The target was a hydroxypyruvate isomerase from Gammaproteobacteria, or possibly one domain of it, with the sequence: MLMKEDILLLIEPINHFDIPGFHLTGTRQALKLIDDVSCCNLKIQYDIYHMQRMEGELTNTMTQWADKIGHLQIADNPHRGEPGTGEINYEYLFTVIENSDYNGWVGCEYKPQTTTEAGLRWMDPYR

The starting design was an 84-residue minibinder with the sequence: QHVIEHRVGRNQAKLWFQDDNGQPILLVTILRRDDDDDDDDDDYPLNVFKSDDLGLTLYFVLDSDGNIRVYDADGNLLVVVEAQ

Predicted starting complex, target first:
């Protein structure tokens, strides 16, 4: 044992349509990884945009596994815009989350789209 | 495996792991909590992340400046998560 600190580790399933070949793409896979890893503070970052693309069943998944989810990320589908700009009923989804055992944070990681779209080039810091 | 760190917000770091072709395969986010009270015991420290399936081991070390240093199994420094 080295040092102890207030650290939360999050693994995030990411849809393999945006990142082909990404290893962790689903909630069930993430749960297996958490069970296999010998660590006490590992939880899922549940990204609603990604999981809508990969598996659906958003509220059922979040309520069933609320104790394994340490962070919720939100964006709308299909364009990854702000909640309310797409197909996900966030009003209903937030009602379910508020009544669930989930007591972690909700984060927003989406870009306001300008017409300068990142479509010029997908850029990765290693380029 | 290679890692690319992306810092998003305070007390947070993202570790992107890639295969030998540069293909991203895993994202691990390290979230450091402030001393604000929390309602649960989720603040237990994490010293080691080890996955045999991924062949991945991470060691976490608190340095004298209060930063968290993350090392791979070979002792290479991957990222520093700054305090605050």
């Amino acid at each position: 044992m080295l040092m102890k600190e207030d650290i939360l580790l999050l693994i995030e399933p990411i849809n393999h349509f945006d990142i082909p070949g990404f290893h962790l793409t689903g909630t069930r896979q993430a749960l297996k990884l958490i069970d296999d890893v010998s660590c006490c503070n590992l939880k899922i970052q549940y990204d609603i945009y990604h999981m809508q693309r990969m598996e659906g069943e958003l509220t059922n998944t979040m309520t069933q596994w609320a104790d394994k989810i340490g962070h919720l990320q939100i964006a709308d589908n299909p364009h990854r815009g702000e909640p309310g700009t797409g197909e996900i009923n966030y009003e209903y989804l937030f009602t379910v989350i508020e009544n669930s055992d989930y007591n972690g944070w909700v984060g927003c990681e989406y870009k306001p789209q300008t017409t300068t779209e990142a479509g010029l080039r997908w850029m990765d810091p290693y380029r | 495996q290679h890692v690319i760190e992306h810092r998003v917000g305070r007390n947070q770091a993202k570790l992107w792991f890639q295969d030998d072709n540069g293909q991203p395969i895993l994202l691990v986010t390290i979230l450091r909590r402030d001393d604000d009270d929390d309602d649960d015991d989720d603040d237990y420290p994490l010293n080691v992340f080890k996955s045999d399936d991924l062949g991945l081991t991470l060691y976490f070390v608190l340095d004298s400046d209060g930063n968290i240093r993350v090392y791979d199994a070979d002792g290479n420094l991957l990222v520093v998560v700054e305090a605050q």

In the starting model, binder strand 3 ran alongside a target strand, with T29 and L31 forming backbone hydrogen bonds to target L10 and L8. Binder side chains met target I14, I19 and F22 in one area, and target I7, L9, L33, V37 and L42 in another. All structures and binding outcomes here were computed, not measured. Each trial applied script-chosen edits to the best design so far, called the parent.

## Trial 1: P24H

Binder P24, in a loop, rested against target I19 and F22. Histidine was predicted to be tolerated, and the parent was kept. H24 touched only F22, suggesting that the I19 contact was dispensable at this position.

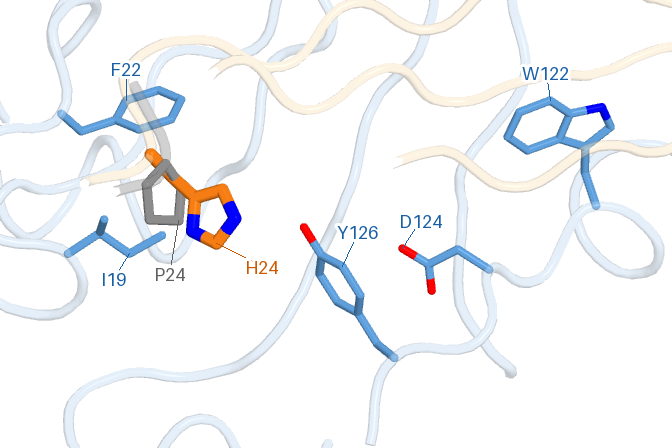
P24H near target I19 and F22, with the old side chain in gray, the new one in orange and target residues in blue. Here and below, any dashes link polar atoms that lie close in one sampled model; the discussion ignores those that don't recur across predictions.

## Trial 2: H6M

Binder H6, on strand 1, had no lasting contact with the target. With methionine the modelled interface was about as good, so the parent stood. Although the pose shifted, M6 also found no steady partner.

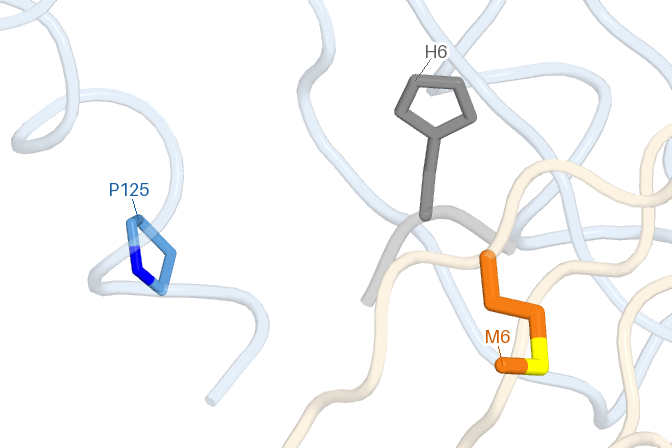
H6M, shown with target P125.

## Trial 3: P24A+L27I+L54F+I68P

Binder P24 touched target I19 and F22, L27 target E12 and I14, L54 target H23 and L33, and I68 target I7. The combination was predicted to be tolerated but was not adopted. A24 lost target I19, I27 exchanged target E12 for F22, F54 added target L24, and P68 retained target I7. Binder W16 also left target I14 and I19, so gains and losses may have cancelled.

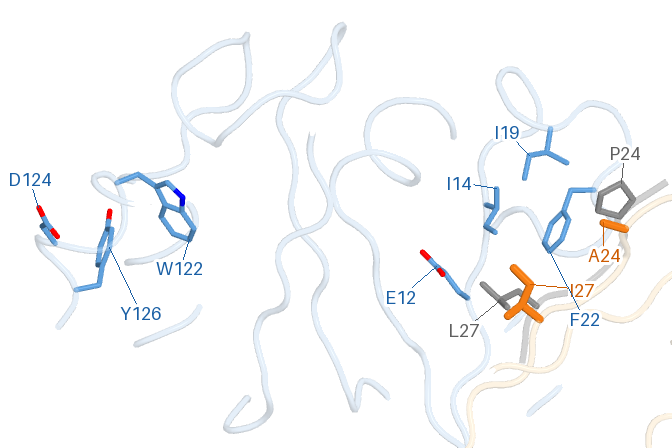
L27I and P24A beside target E12, I14, I19 and F22.

## Trial 4: W16Y+S51R

Binder W16, on strand 2, lay against target I14, I19 and F22, while S51, on strand 4, grazed target L33 and V37. The modelled interface deteriorated sharply, and the edits were dropped. The variant could not be placed reliably. A smaller, more polar ring may have covered its hydrophobic patch poorly, or arginine may have suited its nonpolar surroundings badly.

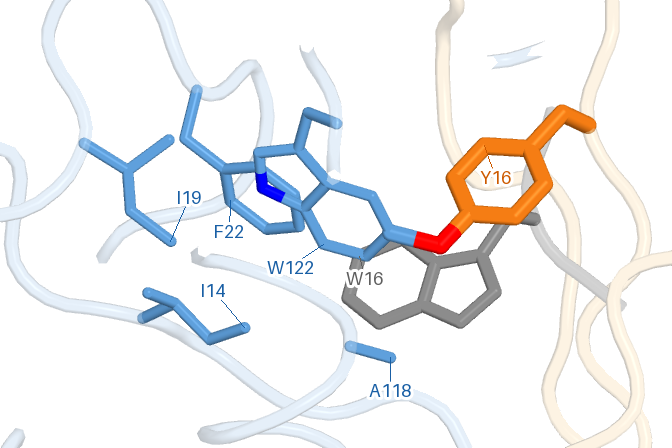
W16Y among target I14, I19 and F22.

## Trial 5: P24W+T29Y+D39L+L54N

Binder P24 met target I19 and F22, T29 paired with target L10, L54 met target H23 and L33, and loop residue D39 had no steady partner. Together the edits were predicted to be severely damaging, and the parent remained. No dependable pose emerged. Crowding beside the paired strands and loss of nonpolar packing at position 54 were both plausible causes.

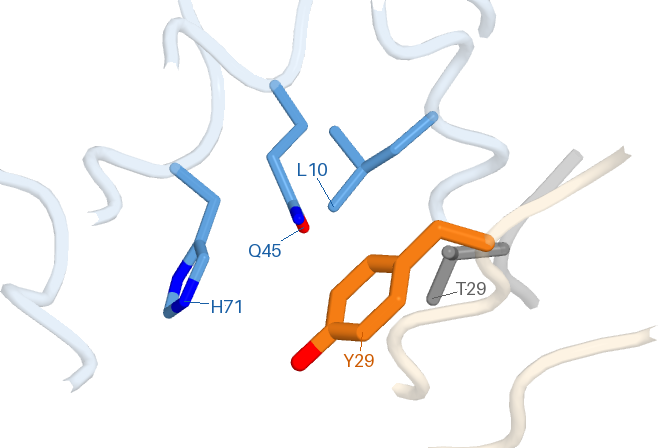
T29Y with target L10, Q45 and H71.

## Trial 6: K14R

Binder K14, on strand 2, only brushed target E12, Q45 and E109. Arginine was predicted to be advantageous, and this variant became the parent. The pose shifted, and R14 formed salt bridges with target E12 and E109. Since the charge was unchanged, the gain probably came from arginine's longer reach and broad guanidinium group, which can engage neighbouring carboxylates together.

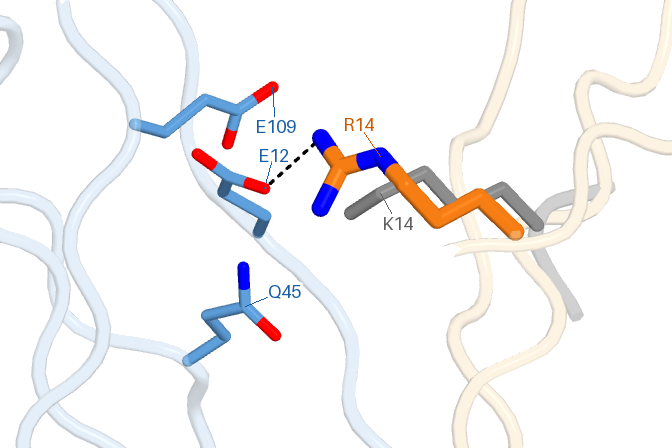
K14R with target E12, Q45 and E109.

## Trial 7: R14Y+Y44N

Binder R14 bridged target E12 and E109, whereas Y44, on strand 4, lacked a stable contact. The modelled interface deteriorated, and neither edit was kept. Neither new residue engaged the target steadily. Loss of the salt bridges was the likeliest cause, although Y44N was not tested alone.

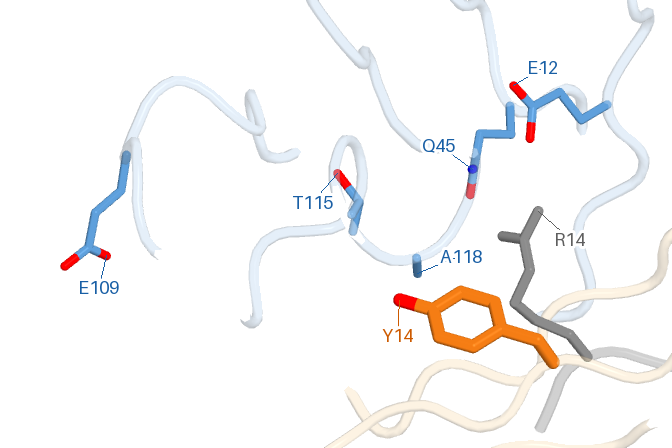
R14Y near target E12, Q45 and E109.

## Trial 8: N47V+V48A

On binder strand 4, N47 touched target C39, and V48 lightly met target V37 and C39. The modelled interface improved, and both edits were carried forward. V47 packed against target L9, while A48 still grazed target V37. Binder V28 replaced I30 against target L9, and binder L26 and Y44 reached target I11 and K4, respectively. Valine favors strands and suits a leucine neighbour, which may have helped, but neither edit was isolated.

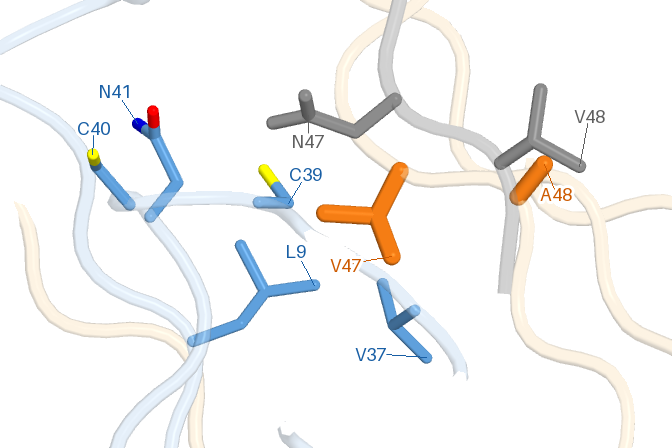
N47V and V48A with target L9, V37 and C39.

## Trial 9: V8A+Y44W+S51K+F60D

Binder V8 had no steady partner, Y44 touched target K4, S51 skimmed target L33, and F60, on strand 5, covered target L9. This set was predicted to be highly damaging and was discarded. Without a trustworthy pose the cause remained uncertain, though burying aspartate against leucine would be costly. As in trial 4, position 51 had also received a long, positive side chain.

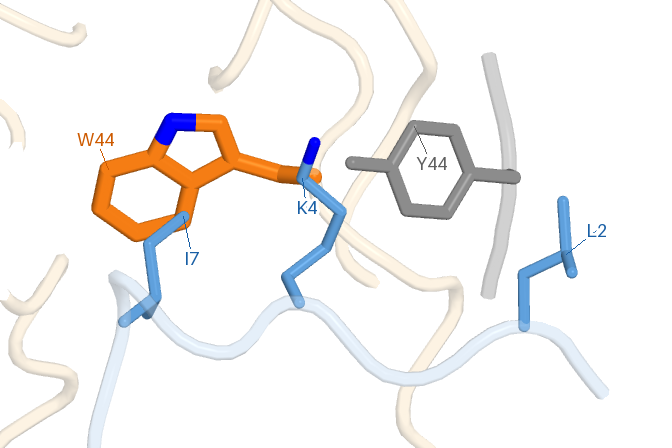
Y44W near target L2, K4 and I7, with the variant laid onto the parent's pose.

## Trial 10: L27Y+R33E+D35T+A48I

Binder L27 contacted target E12 and I14, and A48 grazed target V37. In a binder loop, R33 bonded to the backbone of target D6 and touched target W105, while D35 lay near the like charge of D6. The edits were predicted to be damaging, leaving the parent in place.

Y27 added a backbone bond to target E12, and I48 remained marginal. T35 removed a negative charge near target D6, but E33 introduced another. Binder V28 and Y44 also lost their packing. Those losses or the new repulsion may have outweighed the added bond.

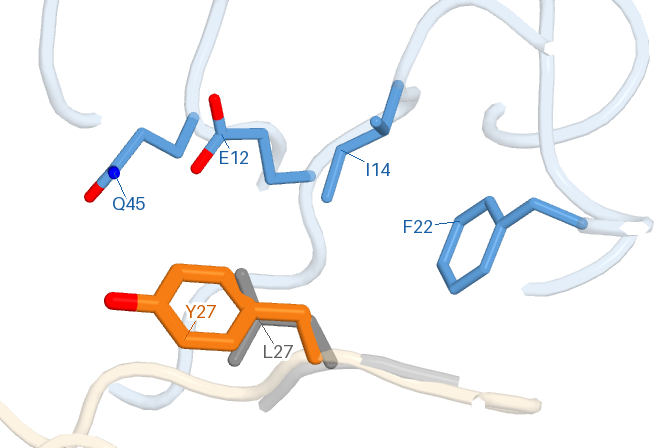
L27Y beside target E12, I14 and F22.

## Trial 11: D35K+D38W

In the binder's acidic loop, D35 sat near target D6, and D38 had no regular contact. The modelled interface neither improved nor deteriorated appreciably, and the parent was retained. K35 relieved the repulsion without finding a partner, and W38 reached target M3. These loop interactions apparently mattered little.

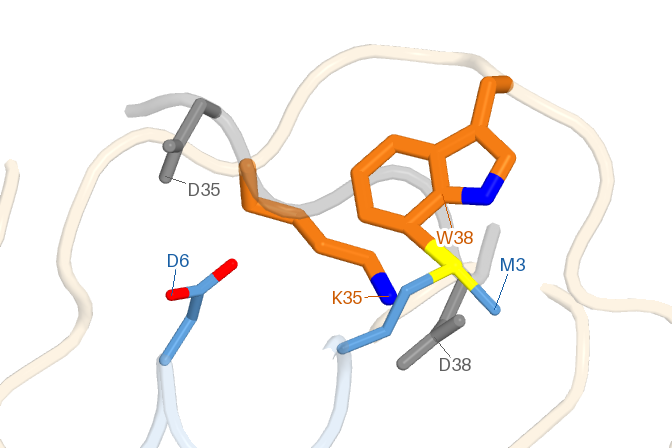
D38W and D35K with target M3 and D6, the parent being laid onto the new pose.

## Trial 12: R14K+P24I+L27G+F49L

In this parent, binder R14 paired with target E109, P24 touched target F22, L27 met target E12 and I14, and F49 covered target L33, V37 and L42. The modelled interface deteriorated greatly, and the set was rejected.

K14 formed a salt bridge with target E12 and I24 kept target F22, but G27 made only glancing contacts and L49 held only target L42. Binder W16, Q23 and R33 also lost contacts, although I30 regained target L9. Glycine removes packing and loosens strands, making L27G a plausible but unproven cause.

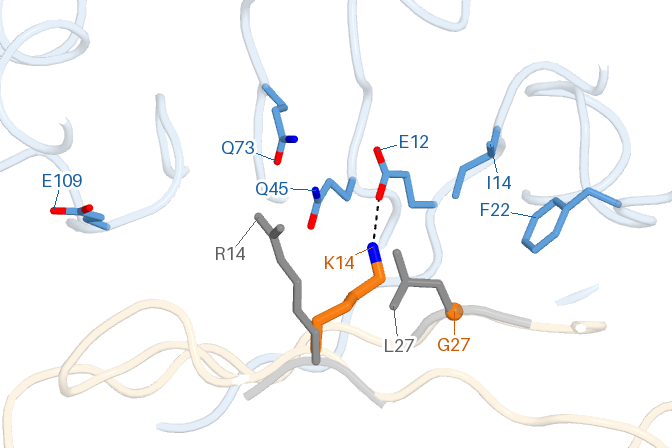
L27G and R14K with target E12, I14, F22 and E109.

## Trial 13: H2R+Q12R+L26F+F49L

Binder H2 and Q12 lacked steady contacts, L26 on strand 3 touched target I11, and F49 on strand 4 covered target L33, V37 and L42. The combination was predicted to be advantageous and became the parent.

F26 spanned target I11 and L24, and neighbouring binder I25 regained its backbone bond to target H23. R2 remained free, R12 brushed target H71, and L49 kept target V37 and L42. The larger ring at position 26 may have seated the strand better, though no edit could be credited alone. F49L, also present in trial 12, was evidently compatible with a predicted gain.

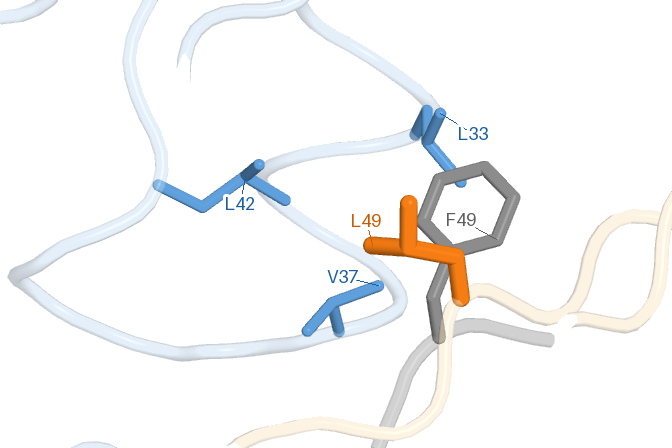
F49L against target L33, V37 and L42.

## Trial 14: R33V

Binder R33 made a backbone hydrogen bond to target D6. Valine was predicted to be tolerated, without displacing the parent. V33 preserved the bond and packed against D6, while binder L46 lost target L2. A main-chain interaction probably explained why arginine was not required.

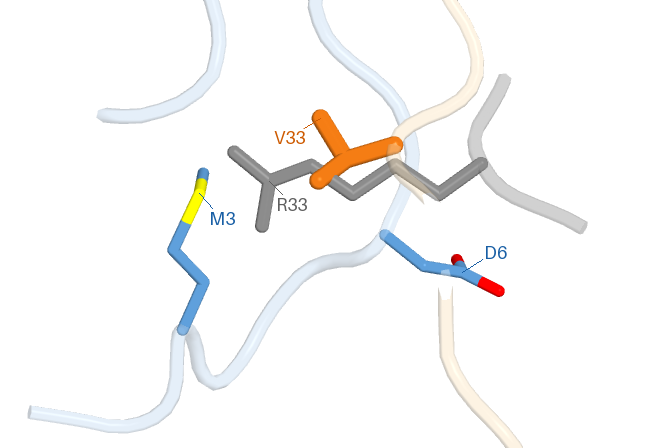
R33V near target M3 and D6.

## Trial 15: H6E

Binder H6 still had no consistent partner. Glutamate left the modelled interface about level and was not retained. E6 was likewise unengaged. Packing of binder L31, Y44 and L46 against target L10, M3 and L2, respectively, disappeared with little apparent cost.

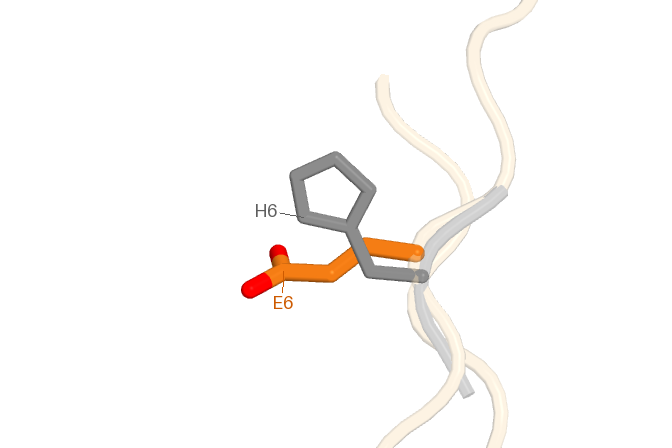
H6E, with no target residue close enough to be drawn.

## Trial 16: H6E+D36S

Neither binder H6 nor loop residue D36 contacted the target steadily. The pair was predicted to be tolerated, and the parent stayed. Both new residues remained uninvolved, which probably explained the result, although binder Y44 lost target M3.

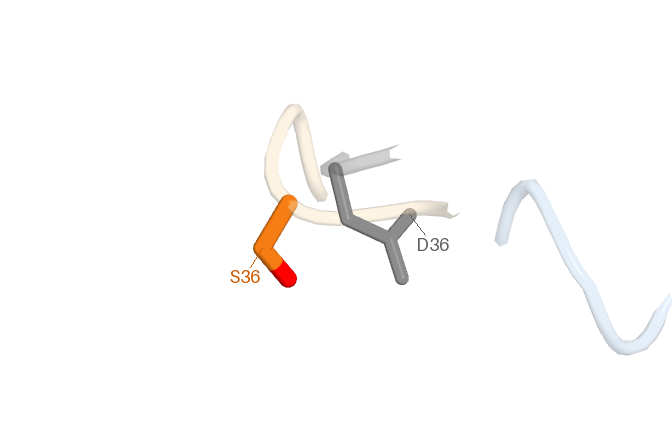
D36S, with no target residue near enough to show.

## Trial 17: F26G+L62G

Binder F26 lay across target I11 and L24, and L62, on strand 5, touched target I7. With both replaced by glycine, the modelled interface deteriorated, and the parent was kept. G26 only grazed target F22, G62 had no stable contact, and binder V28 lost target L9. A new hydrogen bond from binder R12 to target H71 apparently could not offset the missing packing or added flexibility.

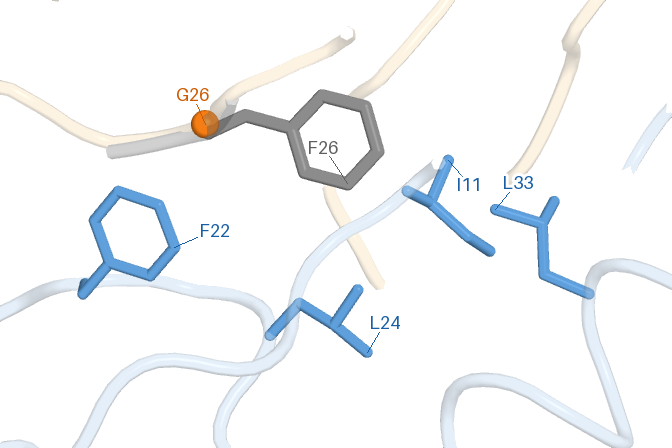
F26G with target I11, F22, L24 and L33.

## The final design

The best design came from trial 13 and carried H2R+Q12R+K14R+L26F+N47V+V48A+F49L. Its interface was modelled with confidence and was predicted to be far better than that of the start.

Its sequence was: QRVIEHRVGRNRARLWFQDDNGQPIFLVTILRRDDDDDDDDDDYPLVALKSDDLGLTLYFVLDSDGNIRVYDADGNLLVVVEAQ

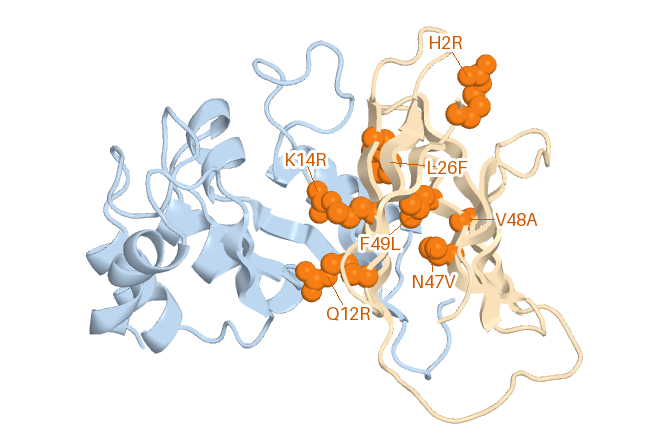
The final complex, with the target in pale blue, the binder in pale orange and side chains that differ from the start as orange spheres.

## What the predictions favored

The predictions favored a binder anchored through its backbone, with I25, T29, L31 and R33 bonded to target H23, L10, L8 and D6, respectively. Substantial nonpolar side chains flanked this pairing. Binder W16 and L27 covered the region of target I14, I19 and F22, and F26 met target I11 and L24. Binder V28 and F60 lay against target L9, L62 and I68 against target I7, and V47 and L49 against the stretch from target V37 to L42. The only gain traced to a single edit was arginine at binder position 14, facing target E12 and E109, with the E12 salt bridge present in the final model.

Binder positions 6, 24, 33, 35, 36 and 38 accepted at least some substitutions with little predicted effect. The features to avoid were inferred from combined edits and were therefore less certain. They included replacing R14 or W16, glycine at packing positions 26, 27 or 62, a bulky ring at 29, charge at 51 or 60 beside hydrophobic target residues, and an acidic residue at 33 beside target D6.